Q: The target is a bacterial ABM domain-containing protein: MIRIVKMTFKEDKVDEFLKIFNQNKNQIRNFEGVEALELLNDKDNSNIFFTYSTWKSEEHLNNYRNSALFNTVWNSTKVLFSGKAEAWSVEKVTREKGQGTRARDKGQVAKRNTSTGSV

The starting binder is an antibody Fv: VH: EVQLVESGGGLVQPGGSLRLSCAASGFTFKYDWSNWVRQAPGKGLEWVGQIKQKGNGYTTHYAESVKGRFTISRDDSKNSLYLQMNSLKTEDTAVYYCAREVYINGLSIYWGQGTTVTVSS VL: DIVMTQTPLSLSVTPGQPASISCKSSQSLKDDMGDIQLNWVLQKPGQSPQRLIYEASNRDSGVPDRFSGSGSGTDFTLKISRVEAEDVGVYYCMQSVSGWTFGQGTKLEIK

Predicted complex (target, then binder):
């Protein structure tokens, strides 16, 4: 499964975020059930970043989200935001002929959509 | 200093229309999610709806009580939030607040002072 | 739709005494990041609302430490260790997972 997290940073905090990410990316990439981890930057907004990660299962993602590693990285990262973070759990869409496969059922967009910050 | 100021409230008859504005100063609101909240006389707070940021396509979400009648929009170049209210009912009588969520020294909510809408024959 | 239920709806407290307000949600307020999207909002007489607590237990800037929030899942509590005259107003719990939803409010008065 694919996990996408969108983060919007204060413009003067981008370098601090990149430092935190680079310090932790190997530990995150090596966490049980992580198959890939990429950091992406919005082409038009230099303060908007996406993590794109691939997981063996939702259970593995949940184990990470409950881990001390996640809590440390997330808590130090979210104080740098200038906008709400958002996340999607999605599957790759494959074209289907005849018998249904799970790819058709997903359509694409994650059902969980708002990671609303405190209000 | 960050300030939000609502305007456009007034007296309107049932079935009428009104447009509220929320002008921001002291901060450029670009990446926030913005809300309208109302409070009928002597009643509690009621969420009206929300508009997300440009990166979300400015998508909106409304309370069931106003869906189809109210439309939230924003103009980031004017640092402003809007509420278009159509087919107004007497139960829409309230003080209307804008509330904008921003990350300034952590996550914050800024509230305006409110503008009064009275829907009466 | 998420329903927020507060108890009590009214509270009369002697100055210097503690106060406690309960809030229950119809479903978990834990978001995809593991953050609890439960807020406490105070509206003092004649004023706009202001947030006191976010993520169930974090005080906003300038909020005195006599205010504390706790809870997880669906059950949350706001405590005031020593009520002061300036604490009068209506307290709302509010979920921020999917839109906003306010509880009914708890009116705090000094007796």
């Amino acid at each position: 499964m694919i996990r996408i997290v969108k983060m919007t940073f204060k413009e003067d905090k981008v370098d601090e975020f990149l430092k935190i990410f680079n310090q932790n990316k190997n530990q995150i990439r090596n966490f049980e059930g992580v198959e890939a981890l990429e950091l992406l930057n919005d082409k038009d907004n230099s303060n908007i970043f996406f993590t794109y990660s691939t997981w063996k299962s939702e259970e593995h993602l949940n184990n990470y989200r409950n881990s001390a590693l996640f809590n440390t990285v997330w808590n130090s990262t979210k104080v740098l935001f200038s906008g709400k973070a958002e996340a999607w759990s999605v599957e790759k869409v494959t074209r289907e002929k005849g018998q249904g496969t799970r790819a058709r059922d997903k359509g694409q967009v994650a059902k969980r959509n708002t990671s609303t910050g405190s209000v | 200093e960050v300030q939000l100021v609502e305007s456009g409230g007034g007296l309107v008859q049932p079935g009428g229309s009104l447009r509220l504005s929320c002008a921001a100063s002291g901060f450029t609101f670009k990446y926030d999610w913005s809300n309208w909240v109302r409070q009928a006389p002597g009643k509690g707070l009621e969420w009206v709806g929300q508009i997300k940021q440009k990166g979300n396509g400015y998508t909106t979400h409304y309370a069931e009580s106003v869906k189809g009648r109210f439309t939230i929009s924003r103009d980031d170049s004017k640092n402003s939030l809007y509420l278009q209210m159509n087919s107004l009912k007497t139960e829409d009588t309230a003080v209307y607040y804008c509330a904008r969520e921003v990350y300034i020294n952590g996550l914050s909510i800024y509230w305006g002072q409110g503008t009064t809408v009275t829907v009466s024959s | 739709d998420i329903v927020m239920t507060q108890t009590p709806l009214s509270l009369s407290v002697t100055p210097g005494q503690p106060a406690s307000i309960s809030c229950k949600s119809s479903q978990s307020l834990k978001d995809d990041m593991g953050d609890i999207q439960l807020n406490w909002v105070l509206q003092k007489p004649g004023q706009s609302p202001q947030r006191l607590i976010y993520e169930a237990s974090n005080r906003d800037s300038g909020v005195p430490d006599r205010f504390s929030g706790s809870g997880s899942g669906t059950d949350f509590t706001l405590k005031i260790s020593r009520v002061e005259a300036e604490d009068v107003g209506v307290y709302y719990c509010m979920q921020s997972v999917s839109g906003w939803t306010f509880g009914q409010g708890t009116k705090l008065e000094i007796k």

Where does it sit?

A: It covers target strands carrying R3, V5, K6 and E86, the F81 to A85 loop, and helical residues including R65, W74 and K78. Binder residues are marked HC or LC for heavy or light chain, each numbered sequentially; unmarked residues are the target's. All structures and binding effects here are computed, not measured.

Q: LC D31 grazes T116, and LC M33 rests against V5, W74 and A87. Is LC D31H/M33L enhancing, neutral or detrimental?

A: Detrimental to predicted affinity, so the start remains the baseline. No reliable pose emerges to explain why, and the two substitutions cannot be judged separately.

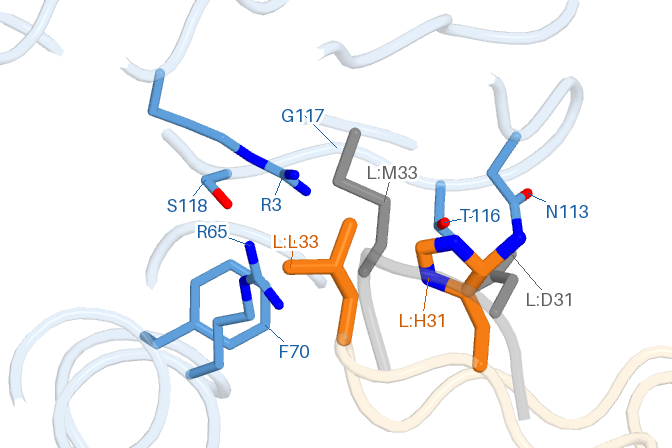
LC D31H/M33L near R3, R65, F70 and T116, with old side chains gray, new ones orange and target residues blue. Dashes in these pictures mark polar contacts in a single prediction; the discussion ignores those that don't recur across predictions.

Q: HC G55 hydrogen-bonds to K6 through its backbone, while LC G34 has no lasting contact. Following HC G55T/LC G34N, how does the binder compare with the baseline?

A: It is predicted to bind better and becomes the baseline. HC T55 keeps the backbone bond and adds a side-chain bond to K6, while LC N34 hydrogen-bonds to N66 and the R65 backbone. HC Y31 loses its packing against N47. Polar side chains replacing glycines probably help, though either substitution could carry the gain.

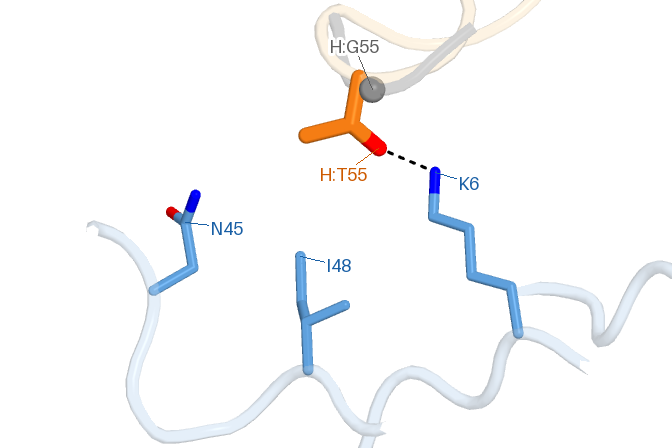
HC G55T beside K6, N45 and I48.

Q: LC V97, in CDR-L3, just brushes T114. Would skipping LC V97W mean missing a better binder?

A: No, predicted binding declines sharply, and valine stays. The bulky indole may not fit, but the pose is too uncertain to tell.

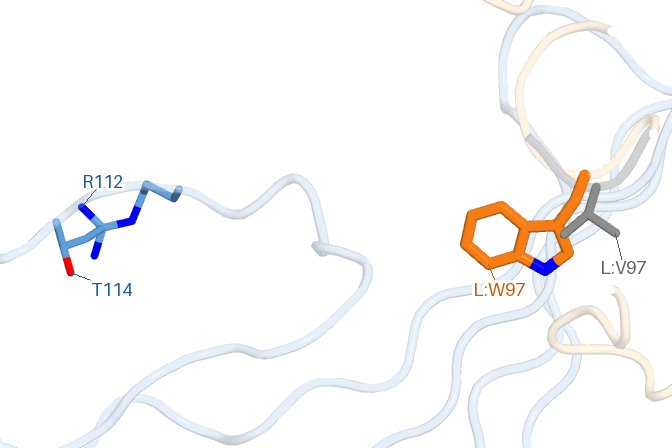
LC V97W beside R112 and T114.

Q: LC M33, in CDR-L1, now lies against F70, W74 and T116 to S118. Is LC M33F a good or bad idea for binding?

A: A good idea: predicted affinity rises greatly, giving a new baseline. The ring contacts V5, W74, A85, E86, A87 and G117. Nearby, LC D32 trades its backbone bond to R65 for packing against A87, and LC N34 gains a hydrogen bond to R65. A flat, rigid ring probably fills this largely nonpolar pocket better than flexible methionine.

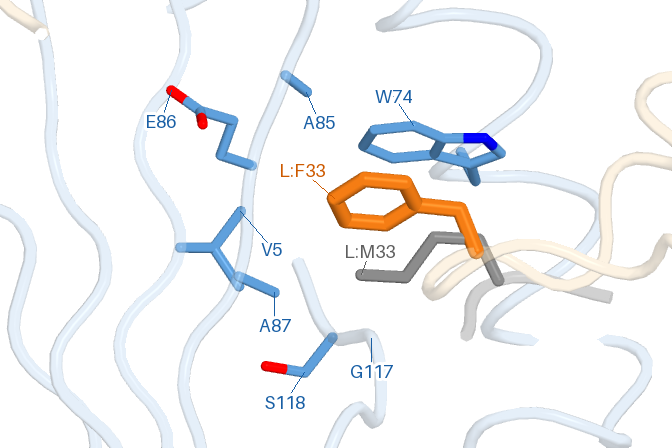
LC M33F among V5, W74, A85, E86 and A87.

Q: With that ring lying between V5, W74 and A87, how would you classify LC F33I?

A: As strongly detrimental in the prediction, so phenylalanine stays. The pose shifts, isoleucine touches only W74 and T116, and the neighboring contact changes from the previous step reverse. The shorter, branched side chain apparently cannot span the pocket.

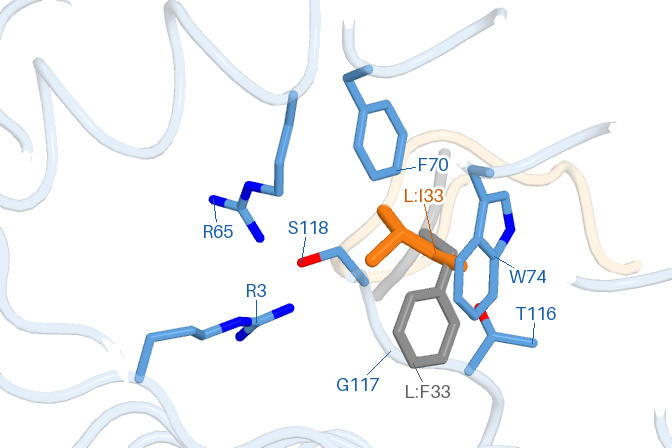
LC F33I near F70, W74 and T116.

Q: HC Q53, in CDR-H2, makes only glancing contact with K6 and T8. How does HC Q53E compare with the baseline?

A: It is expected to bind better and is carried forward. The contacts at this step do not explain that, since the glutamate sits near the similarly negative E86. Attraction to K6 may outweigh the repulsion.

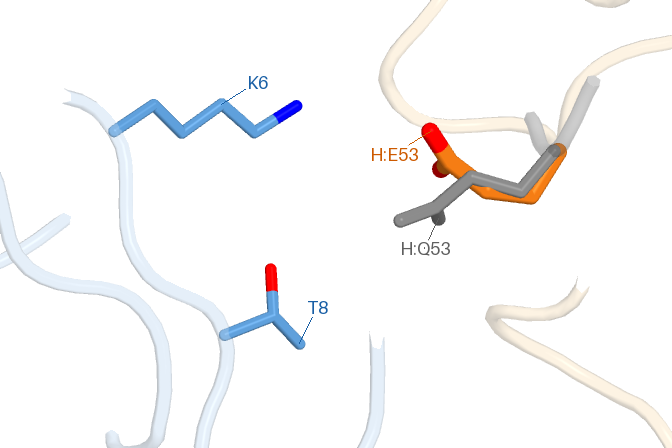
HC Q53E beside K6 and T8.

Q: LC F33 still occupies the pocket lined by V5 and W74. If I left out LC F33P, would I miss a better binder?

A: No, modelled binding falls steeply, and the baseline stands. Proline retains most of the ring's partners but misses V5. LC D32 gains a salt bridge to R65 while losing A87 and G117, and HC T55 loses its backbone bond to K6. Proline probably underfills the pocket and may distort the loop.

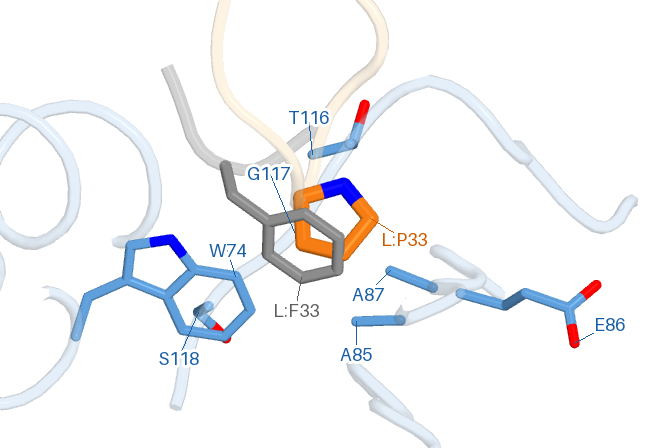
LC F33P near W74, A85, E86 and A87.

Q: HC Y103, in CDR-H3, lies along F81 to K84. LC D35 hydrogen-bonds to W74 and forms a salt bridge with K78. HC Y103Q/LC D35Y: good idea or bad?

A: Bad; predicted binding drops greatly, and neither is kept. HC Q103 no longer reaches K84. LC Y35 leans on W74 and K78 and hydrogen-bonds to N75, but the salt bridge is gone. The pose shifts, also breaking bonds to R3, K6 and K10. Lost charge pairing, lost aromatic packing or both could be responsible.

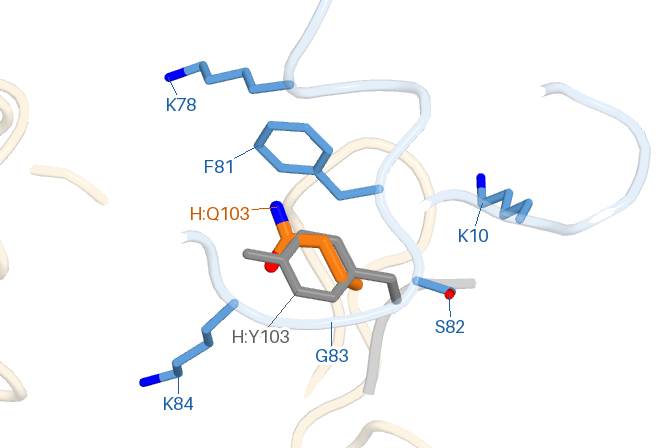
HC Y103Q beside F81, S82, G83 and K84.

Q: LC F33 fills its pocket, and LC D35 holds W74 and K78. Is LC F33L/D35A enhancing, neutral or detrimental?

A: Highly detrimental to computed affinity, so the baseline is unchanged. Leucine misses V5 and G117, and alanine makes no stable contact. The HC T55 backbone bond to K6 and the LC D32 salt bridge to R3 also disappear. Poorer filling and the missing charge plausibly both contribute.

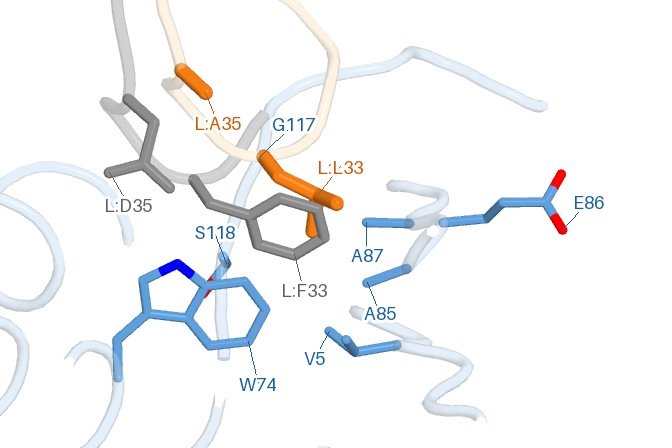
LC F33L/D35A with V5, W74, A87 and G117.

Q: HC N56 hydrogen-bonds to E86, and the backbone of HC I104 bonds to K10. After HC N56S/I104E, how does the binder compare?

A: It binds better in the prediction, and both substitutions join the baseline. HC S56 hydrogen-bonds to both K6 and E86, while HC E104 only skims K10. The small hydroxyl may suit the space between opposite charges, and glutamate may favor the lysine-rich surroundings, but this step does not separate them.

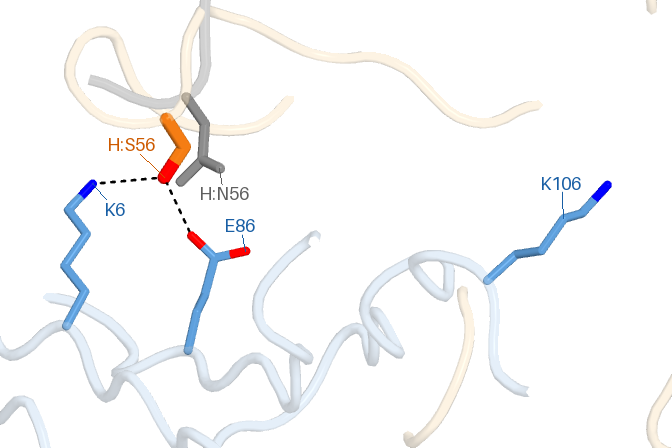
HC N56S beside K6 and E86.

Q: LC S96, in CDR-L3, has no persistent contact, while LC F33 reaches across from V5 to G117. Would omitting LC F33I/S96D cost me a better binder?

A: No, predicted binding declines, and the pair is set aside. LC D96 gains a salt bridge to K84, but LC I33 keeps only W74, A85 and A87, and LC D32 loses A87. Since isoleucine alone was unfavorable earlier, it is the likelier cause.

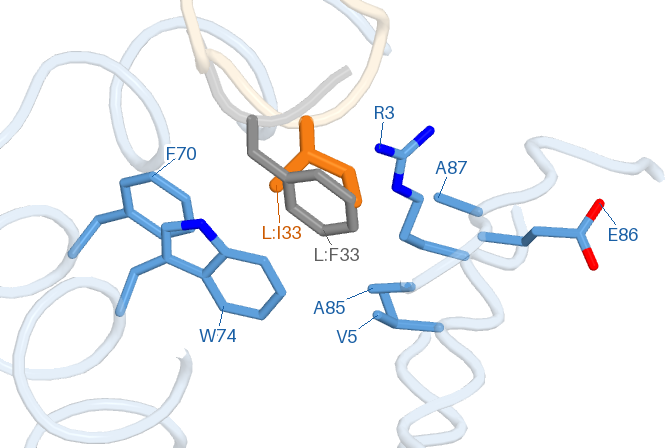
LC F33I near V5, W74, A85 and A87.

Q: LC D32 forms a salt bridge with R3, bonds to R65 through its backbone, and touches A87 and T116. Is LC D32A a good or bad idea?

A: Neither, really. Predicted binding holds about steady, and the baseline keeps aspartate. Alanine makes backbone hydrogen bonds to R3 and R65, suggesting that the main chain matters more here than the charge.

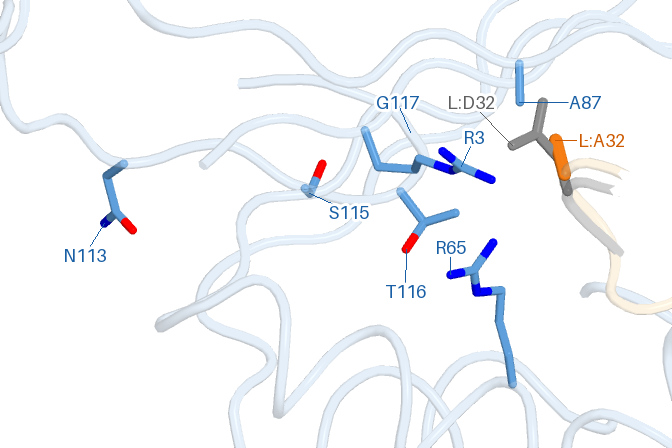
LC D32A near R3, R65, A87 and T116.

Q: Given LC F33 in the W74 pocket and LC D35 paired with K78, how would you classify LC F33T/D35W?

A: As severely detrimental to modelled affinity; neither is retained. Threonine contacts W74, A85 and E86 but misses V5, A87 and G117. Tryptophan lies against W74 and K78 without a salt bridge. New hydrogen bonds, including one from the LC T33 backbone to W74, apparently cannot offset losing the phenyl ring and the charge together.

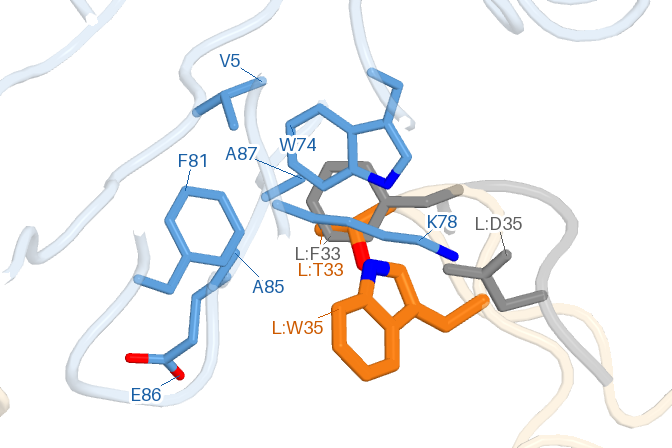
LC F33T/D35W among V5, W74, K78 and A85.

Q: HC W33, in CDR-H1, rests on K84 and E86, and HC K52 forms a salt bridge with E86. How does HC W33Q/K52W compare with the baseline?

A: It is predicted to bind worse and is not adopted. HC Q33 touches only K84, and HC W52 contacts E86 without balancing its charge. Either the reduced packing or the lost salt bridge could account for that.

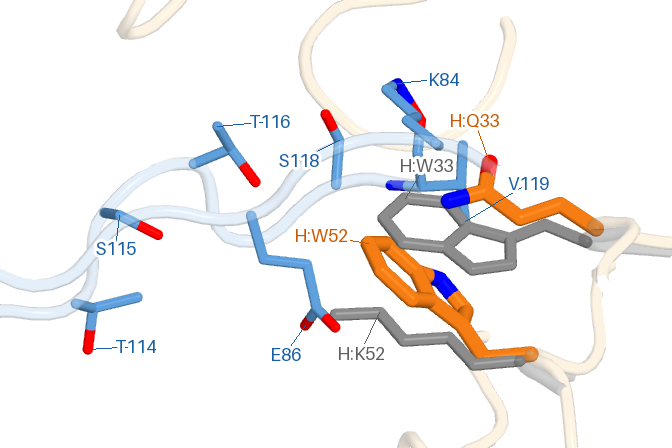
HC W33Q/K52W beside K84 and E86.

Q: Which design is best overall?

A: The one carrying HC Q53E/G55T/N56S/I104E and LC M33F/G34N: VH: EVQLVESGGGLVQPGGSLRLSCAASGFTFKYDWSNWVRQAPGKGLEWVGQIKEKTSGYTTHYAESVKGRFTISRDDSKNSLYLQMNSLKTEDTAVYYCAREVYENGLSIYWGQGTTVTVSS VL: DIVMTQTPLSLSVTPGQPASISCKSSQSLKDDFNDIQLNWVLQKPGQSPQRLIYEASNRDSGVPDRFSGSGSGTDFTLKISRVEAEDVGVYYCMQSVSGWTFGQGTKLEIK

It is predicted to bind far better than the start. Its interface is modelled with confidence and includes a salt bridge from HC E53 to K6.

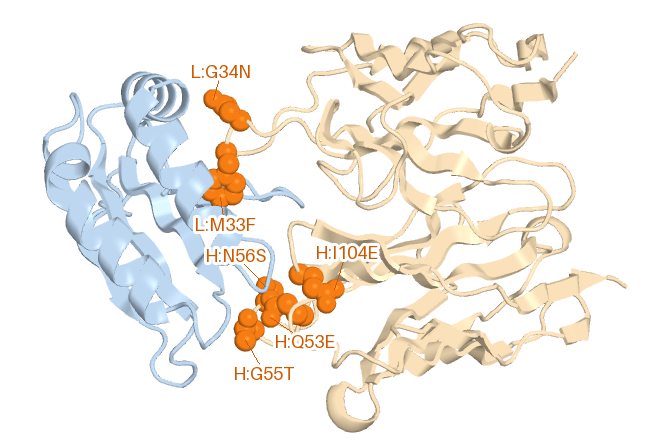
The whole final complex, with the target pale blue, the binder pale orange and side chains that differ from the start as orange spheres.

Q: What does this target want from a binder?

A: Most clearly, the predictions favor an aromatic ring, LC F33, against V5, W74 and A87. They also favor polar partners around K6 and E86, namely acidic HC E53 and the small hydroxyls of HC T55 and HC S56, along with LC N34 beside R65 and N66. Those last three, like HC E104, arrived only in paired substitutions.

Paired steps likewise support keeping the charges of LC D35 opposite K78 and HC K52 opposite E86, and the rings of HC W33 and HC Y103 by K84. Salt bridges from HC E101 to K84 and LC E55 to K78 are present but untested, while LC D32 tolerates alanine. The predictions disfavor tryptophan in place of LC V97 and, above all, smaller nonaromatic replacements for LC F33.